# Shaping a minibinder against an SRPBCC family protein

A tryptophan, with its broad aromatic ring, is the landmark of this site on an SRPBCC family protein from Actinomycetota. It sits in a helical stretch that mixes hydrophobic side chains with arginines, beside several strands and loops.

Target sequence: MSSCRQQALIEAPIGAVWSLVGDPRRYPEWAGHVVQVTGLPSVDEGATYRQVTRLPLRAITTDFLIDSREDMRDIRLRCLRSGFYSRWLLTEARGATFAEAEVGMEPPALRYRAVDTALGWRWYRRILHESFDGLRAAAERQQAVTPGLATGAVSGRGWSR

Starting minibinder, 77 residues in four helices: MSRLERKARRLLRRFEAMPEGEAAIQVGFGAFMDVLSRPPDRRFTREEERELRRVLRELGASDEAIDLAIEIIRELD

Backbone model:
């Protein structure tokens, strides 16, 4: 089995980052490989959902499982067909968010392990890199449009932007 | 090390050696993920093979590297 891990500081509050990464229904907004998520009326540990994933030759549709979810902290997702998984762990860092992510495939069939062992880490690294770029951009864009979700008084007064 | 793993490592070296190698790796492994994700009764088709060959050739992969990628897919399929 192989996996790839990456971490980065995202200059957005943990609630803003979690609203994006803790809710698979929002993945199409920032995760470039995710086209669509359906069948997830509420985001709960143990729930399954359908995901349309963009692959180089065509998009495919598979079922995913939310393996674990702890609000404002941790989410792990797994494709029930291939065993591809991703995990996100968030830690608050003085108004910003330290995000850690891991992607891999588990458990693969034995013949698939050989290909995964040799080639998989580069693909996983690309997915992580693009996902972090998308997440950071989405979280920062969200902050620019609705700064201070906790400061509702500002939103009611017209804008000097 | 298995025969399939040796083929996959050889493919990686071929892709790494070319200017668009990272893109070729993404396309090639993405095709492997596609095969892994399809239902057991849906095999890799000749049309899909032609499209993969076209894309890899456009990225500059040699015929030898493309043939190796298809060979690996056939073993996964």
């Amino acid at each position: 089995m192989s996996s790839c891990r990456q971490q980065a500081l995202i200059e957005a509050p943990i609630g803003a980052v979690w609203s994006l990464v803790g809710d698979p229904r929002r993945y199409p907004e920032w995760a470039g490989h995710v086209v669509q998520v359906t069948g997830l009326p509420s985001v709960d540990e143990g729930a399954t959902y359908r995901q349309v994933t963009r692959l180089p030759l065509r998009a495919i549709t598979t079922d995913f499982l939310i393996d674990s979810r702890e609000d404002m902290r941790d989410i792990r997702l797994r494709c029930l067909r291939s065993g591809f998984y991703s995990r996100w762990l968030l830690t608050e860092a003085r108004g910003a968010t330290f995000a850690e992510a891991e992607v891999g495939m588990e458990p693969p069939a034995l013949r698939y392990r050989a290909v995964d062992t040799a080639l998989g880490w580069r693909w996983y690294r690309r997915i992580l890199h693009e996902s972090f770029d998308g997440l950071r951009a989405a979280a920062e864009r969200q902050q620019a449009v609705t700064p201070g979700l906790a400061t509702g008084a500002v939103s009611g007064r017209g804008w000097s932007r | 090390m298995s025969r399939l793993e040796r083929k996959a490592r050889r493919l990686l070296r071929r892709f790494e050696a070319m200017p668009e190698g990272e893109a070729a790796i993404q396309v090639g492994f993405g095709a492997f993920m596609d095969v892994l994700s399809r239902p057991p009764d849906r095999r890799f088709t000749r049309e899909e093979e032609r499209e993969l060959r076209r894309v890899l050739r456009e990225l500059g992969a040699s015929d030898e590297a493309i043939d190796l990628a298809i060979e690996i897919i056939r073993e996964l399929d």

All structures and binding outcomes here come from computation rather than measurement. Each candidate is built from and compared with the reference, the best design so far. Replaced residues always belong to the binder.

## 1. Leu4 and Glu22

The first candidate has arginine in place of Leu4, which lies in helix 1 against target Arg111 and Val115, and glutamine in place of Glu22, which forms a salt bridge from helix 2 to target Arg122. Predicted binding is far weaker, and no reliable bound structure emerges. A positive charge near Arg111 or the missing salt bridge could be responsible.

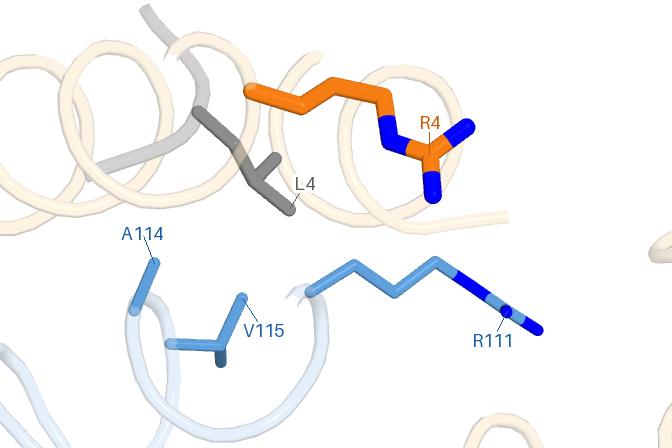
Arginine (orange) in place of Leu4 (gray), overlaid on the reference pose beside target Arg111, Ala114 and Val115 (blue). Each close-up shows one of several predicted models, with close polar atoms joined by dashes; a bond that most other predictions lack is treated as absent in the text.

## 2. Glu22 and Arg38

Proline in place of Glu22 removes the acid facing target Arg122, while leucine in place of Arg38 removes a loop charge near the similarly charged target Arg58. The modelled interface deteriorates sharply, leaving the binder's placement uncertain. Any relief from repulsion is apparently outweighed, perhaps by losing the salt bridge or putting proline in a helix.

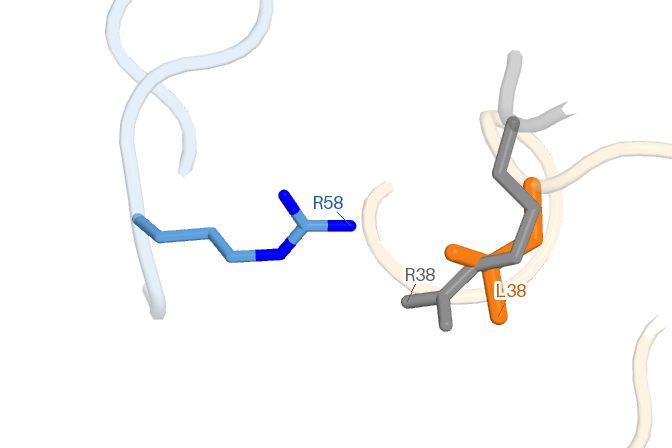
Leucine in place of Arg38, overlaid on the reference pose near target Arg58.

## 3. Leu52 and Leu76

Here phenylalanine stands in place of Leu52, which meets target Leu57 from helix 3, and glutamine in place of Leu76. In helix 4, Leu76 rests against target Tyr112 and Val115 and makes backbone hydrogen bonds with Arg111 and Tyr112. Predicted affinity is much lower, with no dependable pose. Either altered hydrophobic contact could account for this.

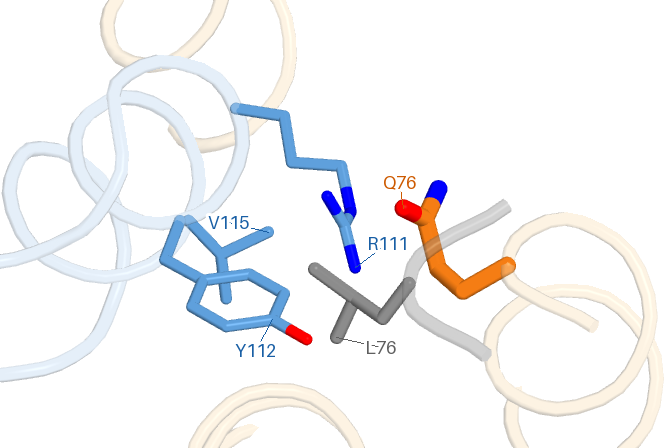
Glutamine in place of Leu76, overlaid on the reference pose by target Arg111, Tyr112 and Val115.

## 4. Leu76

Glutamine in place of Leu76, the neighbour of target Tyr112 and Val115, now appears alone. The candidate is far inferior by the score and again lacks a convincing pose. This replacement is therefore sufficient for a large loss, probably because a polar amide suits that hydrophobic patch poorly.

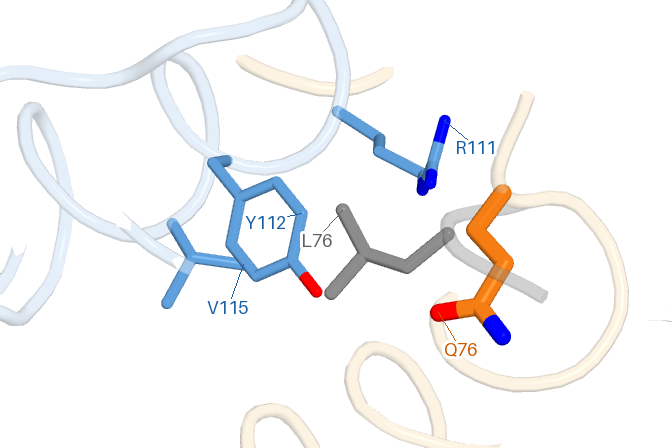
Glutamine in place of Leu76, with target Arg111, Tyr112 and Val115.

## 5. Ala8 and Glu51

This candidate carries methionine in place of Ala8, which touches target Leu119 from helix 1, and lysine in place of Glu51, which grazes target Leu57 from helix 3. Predicted binding is essentially unchanged, so the reference stays.

Met8 reaches target Ala114, Val115 and Ala118, and Lys51 hydrogen-bonds to the Leu57 backbone. Elsewhere some contacts form while others lapse, including binder Leu4 with target Val115 and binder Phe29 with target Tyr124. Gains and losses seem to cancel.

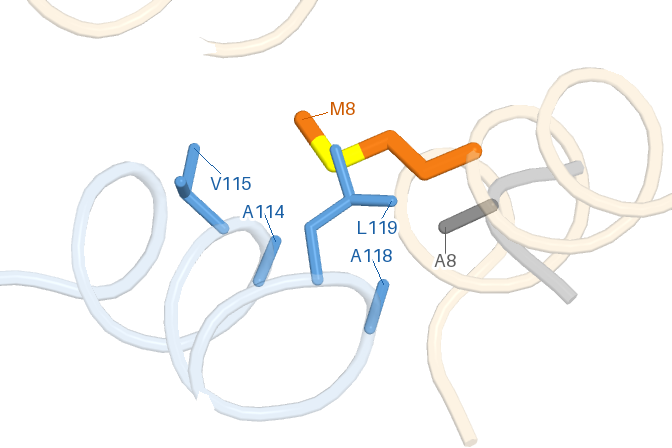
Methionine in place of Ala8, with target Ala114, Val115, Ala118 and Leu119.

## 6. Phe29

Proline in place of Phe29 removes a helix 2 ring nestled among target Leu119, Gly120, Trp123 and Tyr124. The modelled interface deteriorates severely, and the binder finds no trustworthy position. Glycine's lack of a side chain leaves room for a ring, which proline probably cannot fill. Proline may also distort the helix.

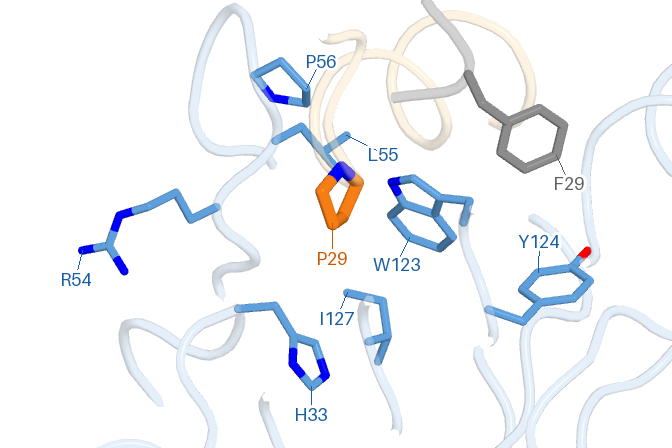
Proline in place of Phe29, overlaid on the reference pose near target Leu55, Pro56, Trp123 and Tyr124.

## 7. Phe29 and Leu52

Leucine in place of Phe29, beside target Trp123 and Tyr124, accompanies isoleucine in place of Leu52, beside target Leu57. Predicted affinity is far lower, and the pose is unreliable. Both positions remain hydrophobic, which suggests that shape matters too, although the pair does not reveal at which position.

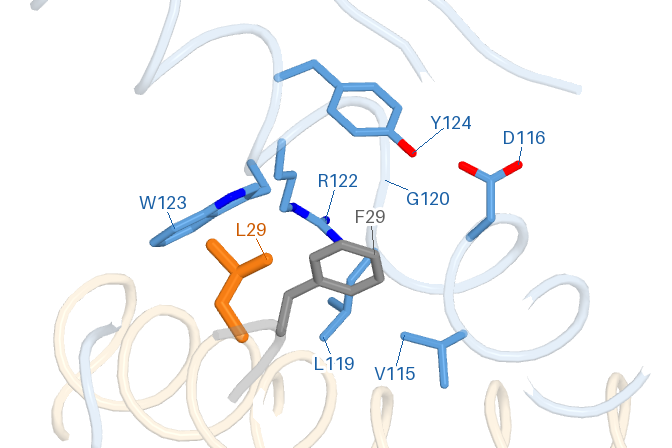
Leucine in place of Phe29, with target Leu119, Gly120, Trp123 and Tyr124.

## 8. Leu76

Threonine in place of Leu76 changes the residue lying against target Tyr112 and Val115. With it, predicted binding is much weaker and no clear pose forms. Threonine is shorter than leucine and, like glutamine, more polar, so it probably covers this patch poorly.

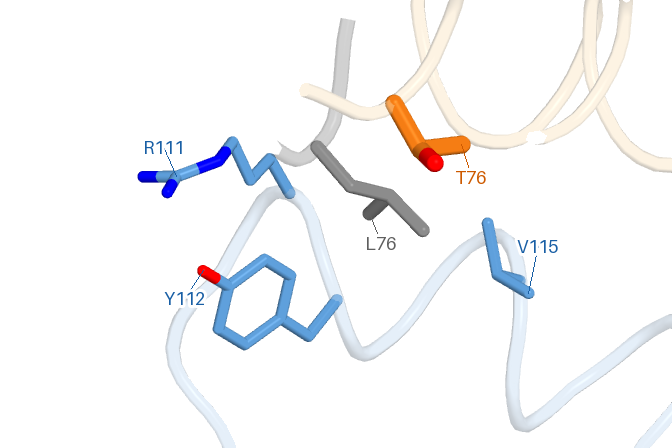
Threonine in place of Leu76, overlaid on the reference pose by target Arg111, Tyr112 and Val115.

## 9. Glu5 and Leu12

Helix 1 receives threonine in place of Glu5, which contacts target Ala114, and isoleucine in place of Leu12, which contacts target Leu119. By the score, the result is greatly inferior, with its placement unresolved. Both new side chains branch close to the backbone, which may unsettle the helix or its fit.

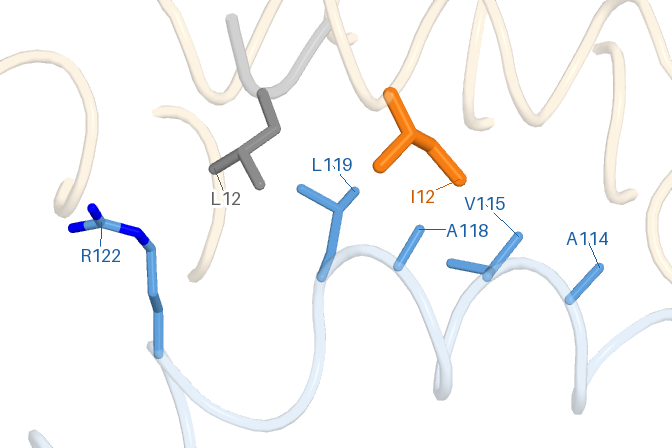
Isoleucine in place of Leu12, overlaid on the reference pose near target Ala118, Leu119 and Arg122.

## 10. Glu22 and Phe29

Tyrosine goes in place of Glu22, the partner of target Arg122, and lysine in place of Phe29, the ring beside target Trp123. The modelled interface deteriorates drastically, yielding no credible complex. Losing a salt bridge and burying a charge are both plausible causes.

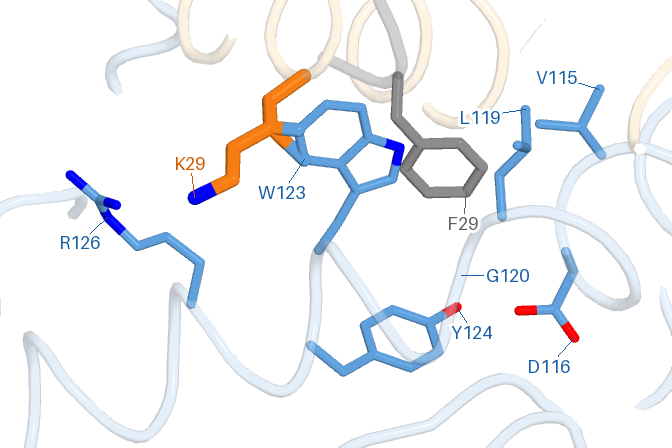
Lysine in place of Phe29, with target Leu119, Gly120, Trp123 and Tyr124.

## 11. Arg38 and Ile72

The replacements are glutamine in place of Arg38, near target Arg58, and arginine in place of Ile72, which brushes target Val115 from helix 4. Predicted affinity is far lower, without a secure pose. Such marginal contacts do not explain the loss, though Ile72 may support the binder's own fold.

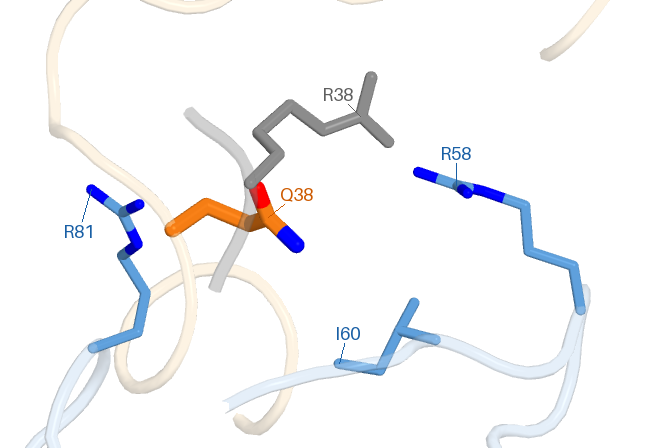
Glutamine in place of Arg38, overlaid on the reference pose near target Arg58, Ile60 and Arg81.

## 12. Ser37 and Leu52

Glutamine appears in place of both Ser37 and Leu52. In helix 2, Ser37 skims target Ile60, Thr62, Arg81 and Ser82, while Leu52 leans on target Leu57. Predicted binding is weaker.

Gln37 settles against Ile60, Thr62 and Arg81, adding a backbone hydrogen bond with Arg81, but Gln52 scarcely reaches Leu57. Helix 1 also loses contacts with target Val115 and Leu119. The lost hydrophobic packing may outweigh the gains.

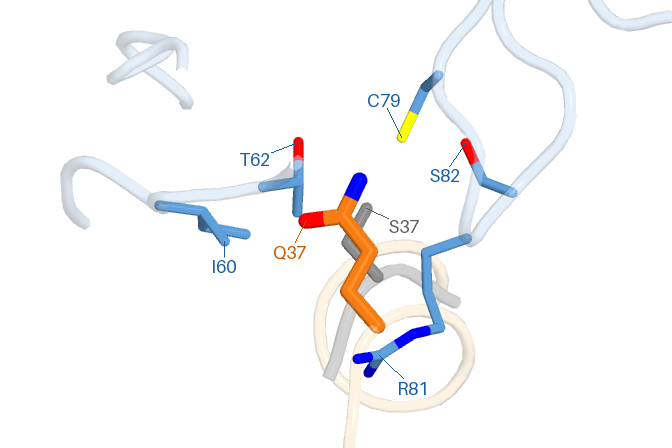
Glutamine in place of Ser37, with target Ile60, Thr62, Arg81 and Ser82.

## 13. Pro40

Glycine in place of Pro40 alters a loop residue that only grazes target Arg81. The modelled interface improves, and this candidate becomes the reference.

Gly40 has just as little contact. Elsewhere, binder Val27 gains target Leu57, and binder Glu16 stops packing against target Arg122. These shifts offer no clear explanation, but a more flexible loop may let the helices settle better.

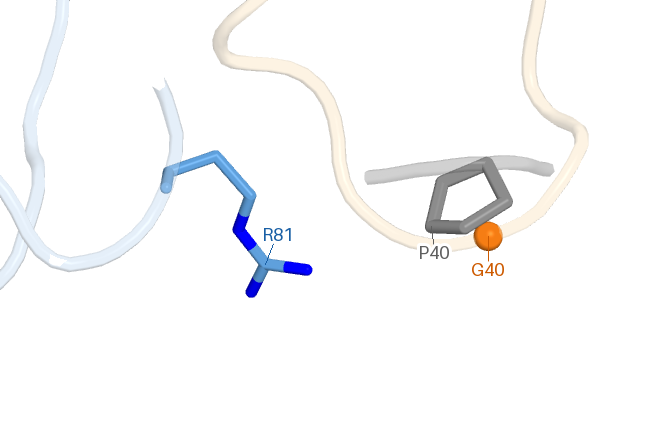
Glycine in place of Pro40, near target Arg81.

## 14. Gln26 and Leu36

Helix 2 takes phenylalanine in place of Gln26, currently against target Arg126, and isoleucine in place of Leu36, against target Ser82, Met105 and Tyr112. Predicted affinity is higher, and both replacements join Gly40 in the reference.

Phe26 keeps Arg126 and adds target Pro56 and Trp123, all good partners for an aromatic ring. Ile36 keeps Ser82 and Tyr112 but loses Met105 in this model. The ring is an appealing explanation, though neither replacement is tested alone.

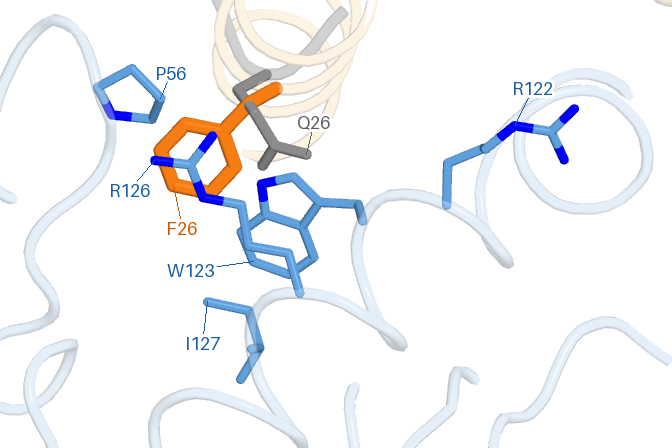
Phenylalanine in place of Gln26, with target Pro56, Trp123 and Arg126.

## 15. Arg14 and Gly28

Leucine in place of Arg14 in helix 1 comes with phenylalanine in place of Gly28 in helix 2. Neither old residue contacts the target consistently. The candidate is superior by the score, so both replacements carry forward.

Leu14 still has no regular target partner, whereas Phe28 meets target Leu119. Binder Phe32 trades Leu119 for Met105 and Tyr112, and binder Asp34 gains Ile60. Binder Ala8 and Met33 lose Leu119 and Trp123, respectively. New hydrophobic packing or steadier helices could each contribute.

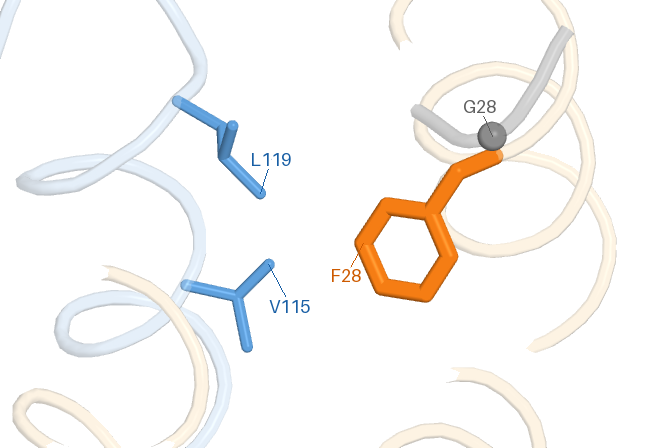
Phenylalanine in place of Gly28, with target Val115 and Leu119.

## 16. Leu76

Glutamate in place of Leu76 puts an acid where leucine now rests on target Arg111 and Tyr112. Predicted binding is weaker, and the reference holds.

Despite their opposite charges, Glu76 hardly touches Arg111. The Tyr112 contact disappears, as does that between binder Phe32 and target Met105. As with glutamine and threonine, a polar side chain seems a poor substitute for leucine here.

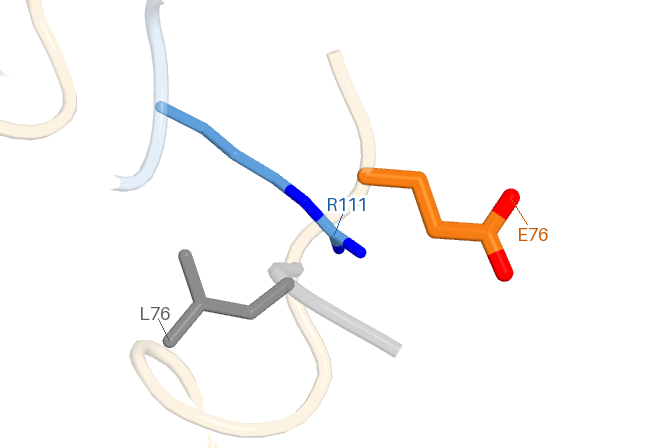
Glutamate in place of Leu76 near target Arg111, with the reference overlaid on the new pose.

## 17. Ile36 and Ser37

Arginine enters in place of both Ile36, which in the current reference contacts target Ser82, Met105 and Tyr112, and Ser37, which skims the area around target Ile60 and Arg81. The modelled interface deteriorates greatly.

Arg36 retains those partners and hydrogen-bonds to the Ser82 backbone, while Arg37 lies against Ile60, Thr62 and Arg81. However, binder Phe32 loses target Met105, and binder Met33 loses target Phe84. Two bulky positive residues near Arg81 may bring repulsion and displace the hydrophobic packing.

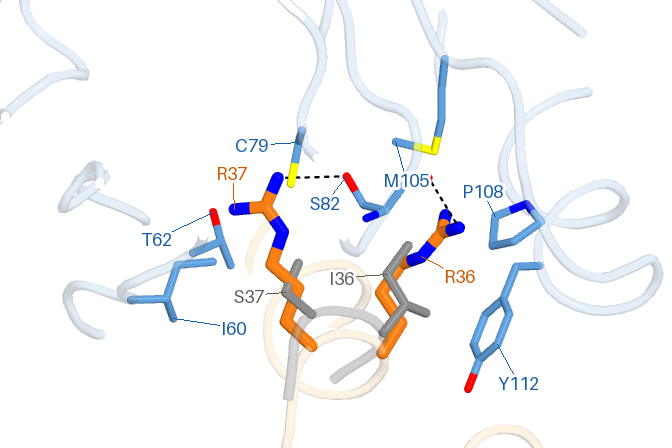
Arginine in place of Ile36 and Ser37, with target Ile60, Thr62, Ser82, Met105 and Tyr112.

## What this target wants from a binder

Candidate 15 is the best overall, carrying Leu14, Phe26, Phe28, Ile36 and Gly40. Its interface is modelled with confidence, and its predicted binding is far stronger than that of the starting design.

Final sequence: MSRLERKARRLLRLFEAMPEGEAAIFVFFGAFMDVISRPGDRRFTREEERELRRVLRELGASDEAIDLAIEIIRELD

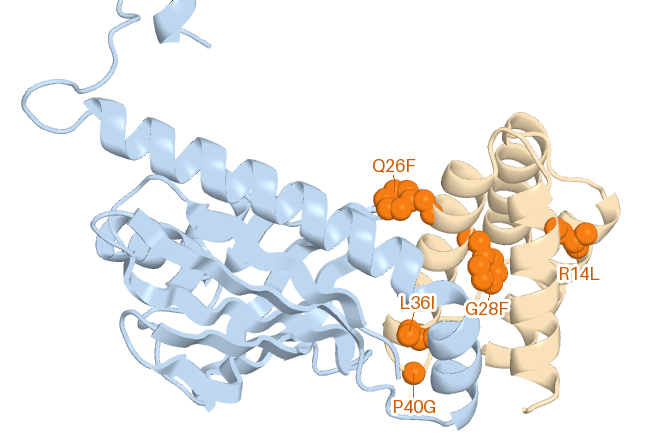
The final complex, with the target pale blue, the binder pale orange and the side chains that differ from the start as orange spheres.

The predictions favor a broad hydrophobic face on helix 2. Binder Phe29 sits over target Gly120 beside Trp123 and Tyr124, Phe26 meets Pro56, Trp123 and Arg126, and Phe28 covers Leu119. Binder Phe32, Met33 and Ile36 extend this face toward target Phe84, Met105 and Tyr112.

Around it, the favored design keeps binder Leu76 against target Tyr112, Leu4 against Val115, Leu12 against Leu119 and Leu52 against Leu57. Acids at binder positions 16 and 22 pair with target Arg122, and Asp34 pairs with Arg58. Glycine is preferred to proline at binder position 40.

Single replacements give the firmest warnings: the predictions disfavor polar residues at binder position 76 and proline at 29. Paired replacements suggest, less certainly, keeping the ring at 29 and the acid at 22, and avoiding arginines together at 36 and 37. Extra hydrogen bonds do not appear to repay lost hydrophobic packing on this surface.